Target, a DUF721 domain-containing protein from Desulfobacterales (possibly a single domain of it): MDHIKSIVQDVLKKYSAANKSDIFEICNIWESVVGKTIAQDSRPWKLKGNALEVRVSNASWTQQLTFLKADIIQKLNDRIGEKSIENIRFSVGHIPESS

Starting binder, a nanobody (VHH), numbered sequentially rather than by an antibody scheme: QVQLVESGGGLVQAGGSLRLSCAVSGRTSSIVVVGWFRQAPGKEREFVAGITWTGGTTYVADSAKGRFTISRDNAKNSVYLQMDSLKPEDTALYYCAASLDLLQLLQPRPEGYDYWGQGTQVTVSS

The two are predicted to dock like this:
Amino acid sequence: MDHIKSIVQDVLKKYSAANKSDIFEICNIWESVVGKTIAQDSRPWKLKGNALEVRVSNASWTQQLTFLKADIIQKLNDRIGEKSIENIRFSVGHIPESS
Amino acid sequence: QVQLVESGGGLVQAGGSLRLSCAVSGRTSSIVVVGWFRQAPGKEREFVAGITWTGGTTYVADSAKGRFTISRDNAKNSVYLQMDSLKPEDTALYYCAASLDLLQLLQPRPEGYDYWGQGTQVTVSS
């Protein structure tokens, strides 16, 4: 019983870590990529395939960050060490203060 | 360490053109924005134009729009400022500067640029 539960938990942990490690890595480096001011009003929250989804606090940031999109993608991929991000989609929403 | 070396300044008549060059060397992997600032005697440094190091997105100050063009050559690690239709008001010491902060393209301030060249003089005569 306990042996089987341990195996299942280990498998789920590995799958969860692999699936979430890219978004957690991106969140950890986000401020170094975009700078402190932008990071206070934006947050990556989901990586869907090769498209990064970023929540911004208002539409003005959507405009500015869309203008800089290609540069953000390039710097993210350079920091990650591989070309895993090909696009960014922005949406307006609440930015958690915990970051 | 990052080093920036400007060249191409000089004396030119009003209506003329100059092309400034900025050679960027050293540990360039952290650089995000390269910009040109200028300072006339008795005035503060003002932003002229900027370009993102990797993506090549440009932003030009209103005073220079339509007359100045910024570009880069990745193979030579160089940034260029093509200045056309020059006016006496463009007379200044022109600095190349680099920043680690992407926002400095759109909201540039001298304090947000981490590395500076020595400057190259541009003098526009009537």

The site is largely helical. Binder CDR3 covers a mostly nonpolar patch: Leu102 lies against target Leu68 and Ile72, Leu103 against Thr37, Ile38 and Trp61, and Leu106 against Gln64, Phe67 and Leu68, while Gln107 hydrogen-bonds to Gln64. In CDR2, Thr52, Thr57 and the Gly55 backbone hydrogen-bond to target Asp71. All structures and binding effects here are model predictions, and experiments might show otherwise.

Each design is built on the reference, the best sequence so far, and compared with it. Swaps always name binder residues.

Design 1 combines Thr52Ser, Gly55Ser and Leu105Glu, and is predicted to bind less well than the starting reference. The model cannot place it confidently. Two swaps alter partners of target Asp71, and the third puts a charge near nonpolar Phe67 and Leu68; any could be responsible.

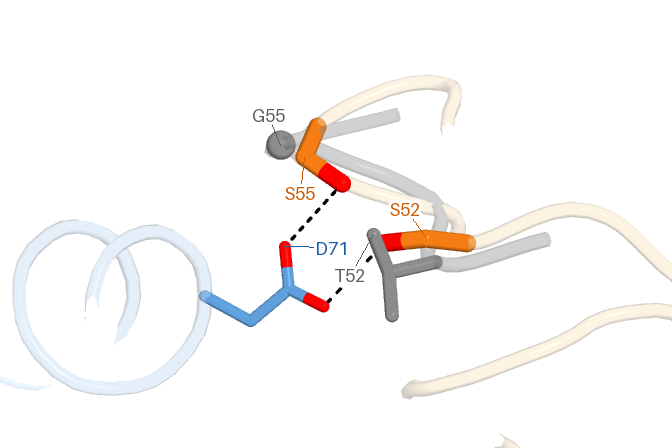
Gly55Ser and Thr52Ser beside target Asp71, with old side chains gray, new ones orange and target residues blue. Each close-up shows one of several predicted models, with close polar atoms joined by dashes; the text follows the consensus of the predictions, so the two can differ.

In design 2, Thr58Phe probably lowers affinity, according to the model. The threonine only grazes target Phe67, and the variant has no reliable pose, so contacts leave the loss unexplained.

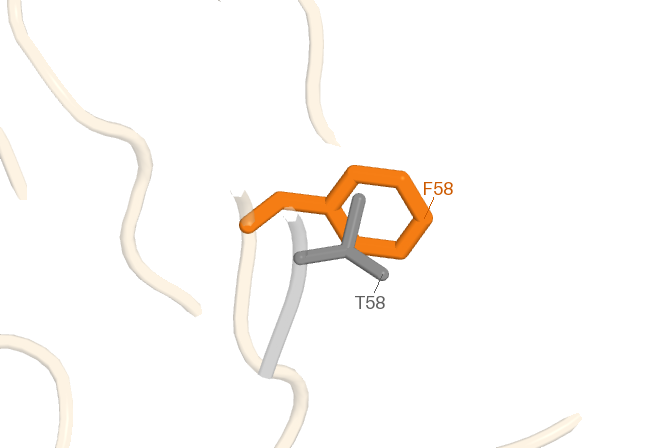
Thr58Phe, with no target residue near enough to draw.

With Leu106Ile, design 3, predicted binding improves greatly. Isoleucine meets the same target residues as leucine: Gln64, Phe67 and Leu68. Binder Tyr59 gains contact with Phe67, while the Gly55 backbone bond to Asp71 is lost. Branching nearer the backbone may suit this surface while keeping the side chain hydrophobic. This design becomes the reference.

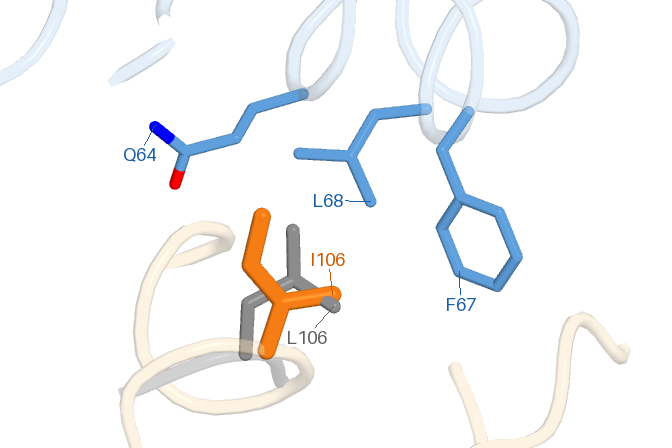
Leu106Ile with target Gln64, Phe67 and Leu68.

Design 4, Gly56Glu, is expected to weaken binding sharply. Glycine hardly reaches target Asp71, whereas glutamate presses against it, presumably bringing like charges together. Binder Tyr59 loses Phe67 and Ile106 loses Leu68, and new hydrogen bonds from Thr54 to Asp71 and Asp101 to Thr37 do not compensate.

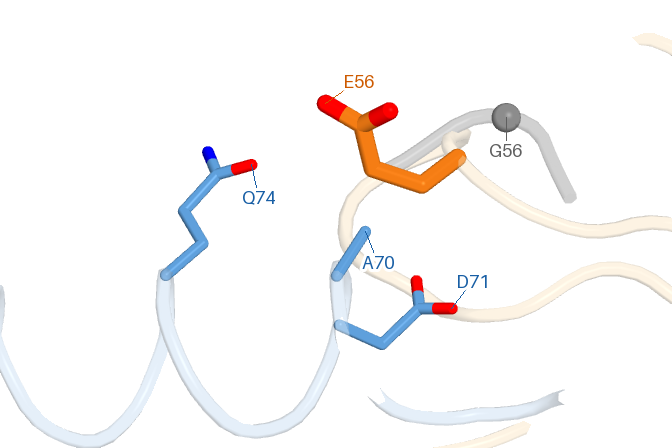
Gly56Glu with target Ala70, Asp71 and Gln74.

For design 5, Leu103Trp, the predicted outcome is a large loss of affinity. Tryptophan keeps leucine's contacts with target Thr37, Ile38 and Trp61 and extends to Gln64, which loses its hydrogen bond to binder Gln107. Despite contacts gained elsewhere, the ring seems too bulky here.

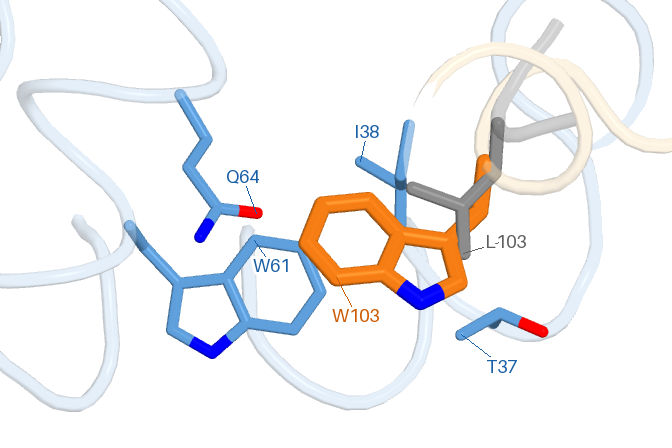
Leu103Trp with target Thr37, Ile38, Trp61 and Gln64.

Design 6 carries Thr52Ile, Tyr59Arg and Ile106Thr, and its modelled binding falls far below the reference. No dependable pose emerges. The swaps remove a hydroxyl bonded to target Asp71 and make both other positions, which lie against Phe67, more polar; this design cannot separate their effects.

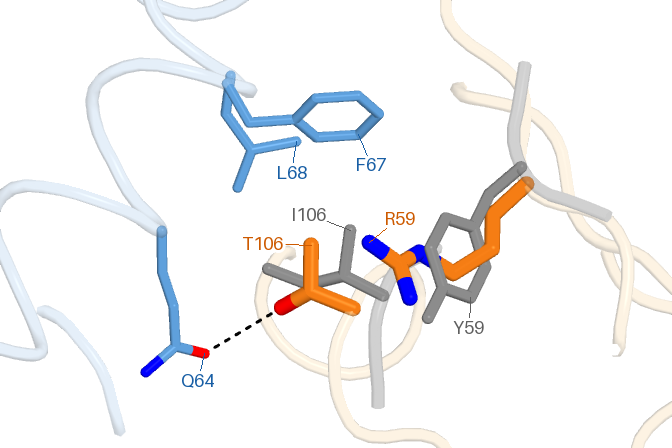
Ile106Thr and Tyr59Arg with target Gln64, Phe67 and Leu68.

According to the model, Thr54Ser, Thr57Arg and Ile106Val in design 7 probably lower affinity greatly. The pose is again uncertain. Thr54 only skims target Gln74, but Thr57 both touches Phe67 and bonds to Asp71, a dual role that long, flexible arginine may not fill. Valine also offers less nonpolar surface than isoleucine.

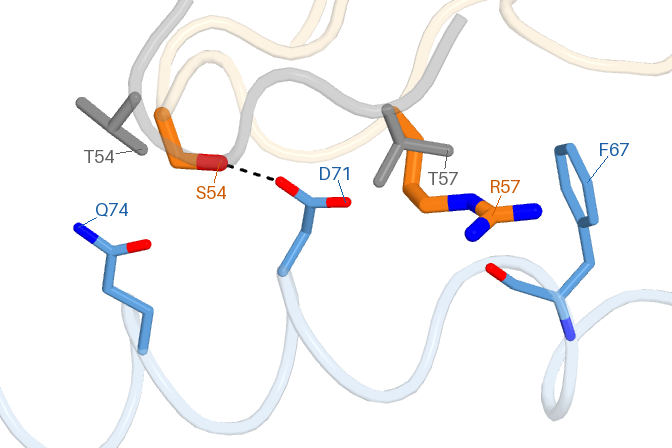
Thr57Arg and Thr54Ser with target Phe67, Asp71 and Gln74.

With Thr52Asn, Asp101Thr and Leu103Ile, design 8, predicted binding deteriorates markedly. In the reference these positions respectively bond to target Asp71, brush Val34 and Gly35, and cover Thr37, Ile38 and Trp61. With no trustworthy pose for the variant, no single swap can be blamed.

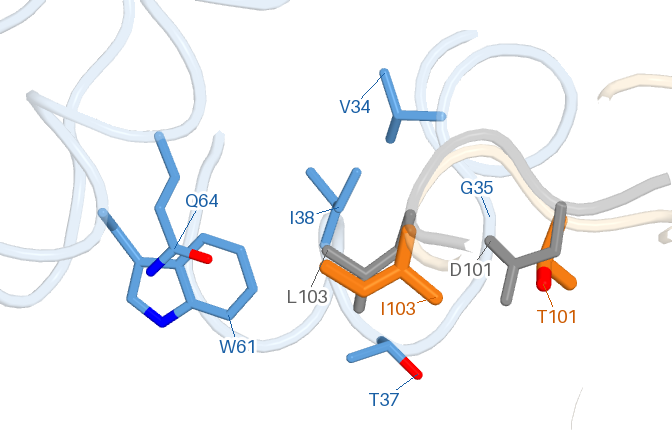
Leu103Ile and Asp101Thr with target Val34, Gly35, Thr37, Ile38, Trp61 and Gln64.

Design 9, Ile106Thr alone, is expected to weaken binding severely. It cannot be placed with confidence. Threonine branches like isoleucine but is smaller and bears a hydroxyl, likely a poor match for target Phe67 and Leu68. This swap could by itself account for design 6.

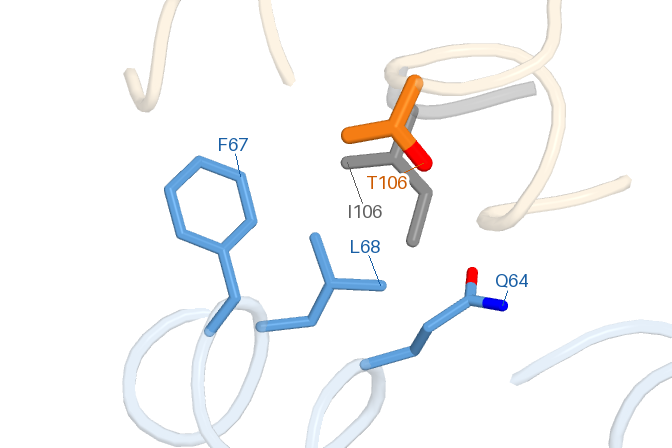
Ile106Thr with target Gln64, Phe67 and Leu68.

For design 10, Leu105Trp, the prediction is a large drop in affinity. Leucine lightly touches target Phe67 and Leu68; tryptophan rests against both, but the binder shifts. Binder Thr57 loses its bond to Asp71, Thr52 its packing there, and Tyr59 its contact with Phe67, although Thr54 gains bonds to Asp71. The added bulk apparently dislodges CDR2.

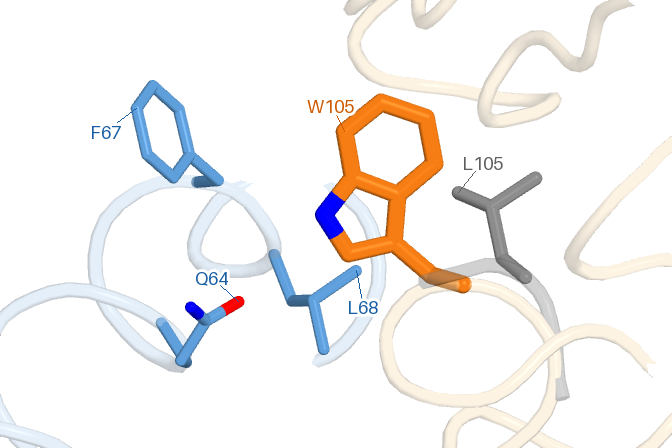
Leu105Trp with target Gln64, Phe67 and Leu68.

In design 11, Ile106Gln presumably leaves the binder far inferior to the reference in modelled binding. No convincing pose remains. As with threonine, a polar group seems unable to replace the hydrocarbon that faces target Phe67 and Leu68.

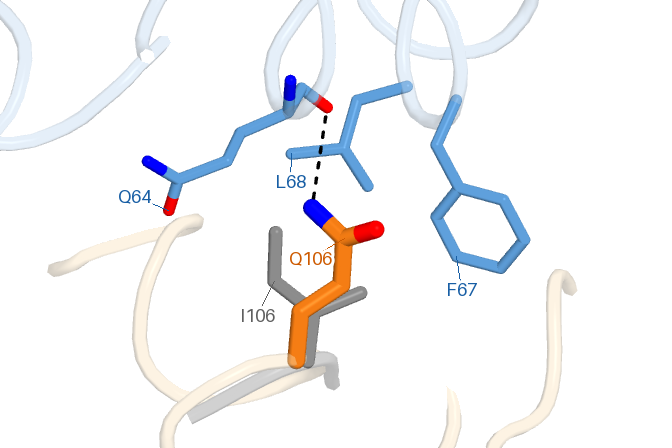
Ile106Gln with target Gln64, Phe67 and Leu68.

Design 12 makes the CDR1 swap Val32Asn, which the model suggests lowers affinity. Valine scarcely contacts target Lys75, whereas asparagine hydrogen-bonds to it and to the Val33 backbone. Those bonds may not repay the cost of stripping water from an amide. Binder Tyr59 also loses Phe67, and Ile106 loses Leu68.

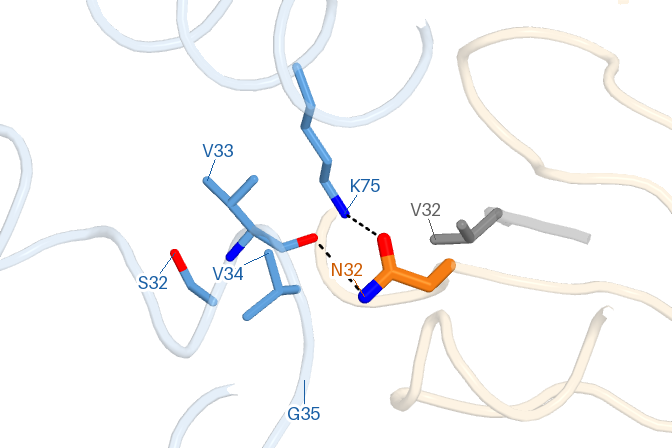
Val32Asn with target Ser32, Val33, Val34, Gly35 and Lys75.

With Val32Leu, design 13, predicted binding improves. The longer side chain reaches target Val33 and Val34. Binder Thr54 gains packing and a backbone bond with Gln74, and Gly55 regains its bond to Asp71. Tyr59 and Ile106 lose the same contacts as in design 12, so nonpolar packing at position 32 plausibly makes the difference. This is the new reference, retaining Ile106.

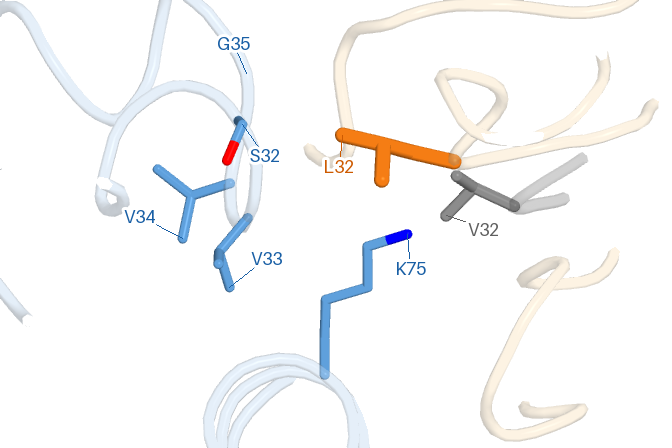
Val32Leu with target Ser32, Val33, Val34, Gly35 and Lys75.

Design 14, with Thr54Asn, Leu100Ala and Leu102Ile, is expected to bind much more weakly. Asn54 keeps the backbone bond to target Gln74 and adds a bond to Asp78, but gives up packing on Gln74 and Lys75. Ala100 loses a marginal contact with Lys36. Ile102 retains Val34 and Leu68 but no longer reaches Ile72. Lost packing is a plausible cause, though no swap is isolated.

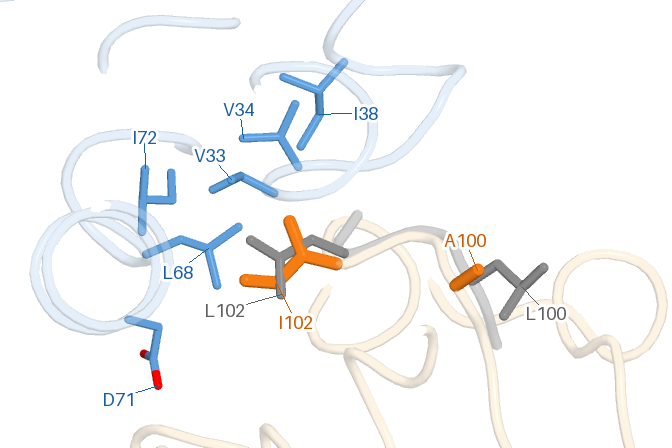
Leu102Ile and Leu100Ala with target Val33, Val34, Ile38, Leu68, Asp71 and Ile72.

For Thr52Leu, Thr54Tyr and Leu105Val in design 15, the predicted outcome is a steep loss of affinity. The model finds no secure placement. Leu52 cannot supply threonine's bond to target Asp71, Tyr54 may crowd Gln74 and Lys75, and Val105 shortens a side chain at the edge of Phe67 and Leu68. Their separate effects are unknown.

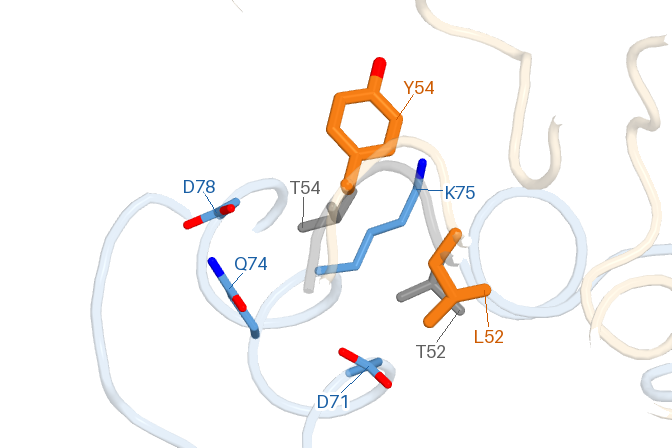
Thr54Tyr and Thr52Leu with target Asp71, Gln74, Lys75 and Asp78.

Design 16 combines Gly55Leu, Leu100Ile and Leu103Ile, and is predicted to bind better than the reference. Leu55 keeps the backbone bond to target Asp71 and adds packing on Ala70, Asp71 and Gln74. Ile100 remains peripheral, near Gly35, and Ile103 keeps Thr37, Ile38 and Trp61. Binder Leu102 gains Ile38, while Thr54 loses its backbone bond to Gln74. The new surface at position 55 may help, but credit belongs to the set, and all three swaps are kept. Leu103Ile, also present in design 8, is evidently acceptable in this context.

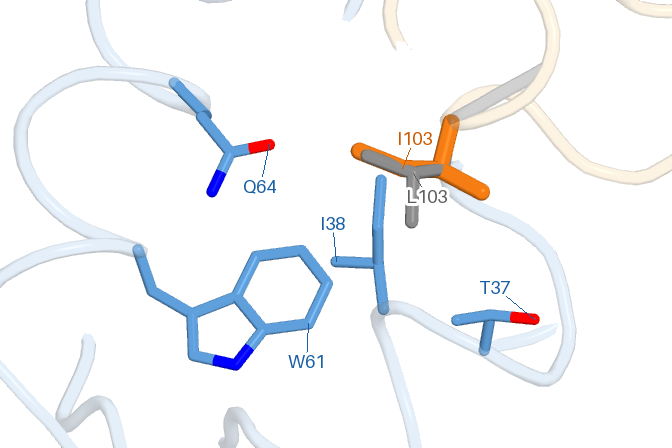
Leu103Ile with target Thr37, Ile38, Trp61 and Gln64.

The best design overall is design 16, which carries Val32Leu, Gly55Leu, Leu100Ile, Leu103Ile and Leu106Ile. Its interface is modelled confidently, and its predicted binding is far better than that of the start.

Final sequence: QVQLVESGGGLVQAGGSLRLSCAVSGRTSSILVVGWFRQAPGKEREFVAGITWTLGTTYVADSAKGRFTISRDNAKNSVYLQMDSLKPEDTALYYCAASIDLIQLIQPRPEGYDYWGQGTQVTVSS

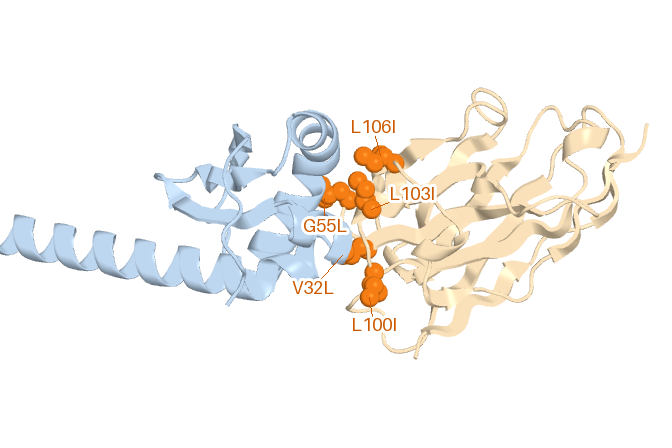
The final complex, target pale blue and binder pale orange, with side chains that differ from the start as orange spheres.

For this target, the predictions favor medium-sized aliphatic side chains over the nonpolar patch. In the binder, that means isoleucine at 106 against target Gln64 and Phe67, leucine or isoleucine at 103 against Thr37, Ile38 and Trp61, and leucine at 32 beside Val34 and Lys75. The best design also keeps leucine at 102, against Val34, Ile38, Leu68 and Ile72, and has leucine at 55 over Ala70, Asp71 and Gln74, although neither position is tested alone.

Polar anchors surround this packing: binder Thr52 and Thr57 bond to target Asp71, Asp101 to Thr37, and Gln107 to Gln64. Every design replacing either of those threonines loses a reliable pose, though always alongside other swaps. The predictions argue against polar residues at binder position 106, asparagine at 32, glutamate at 56 beside target Asp71, phenylalanine at 58, and tryptophan at 103 or 105. Added bulk or an added hydrogen bond does not by itself improve modelled binding.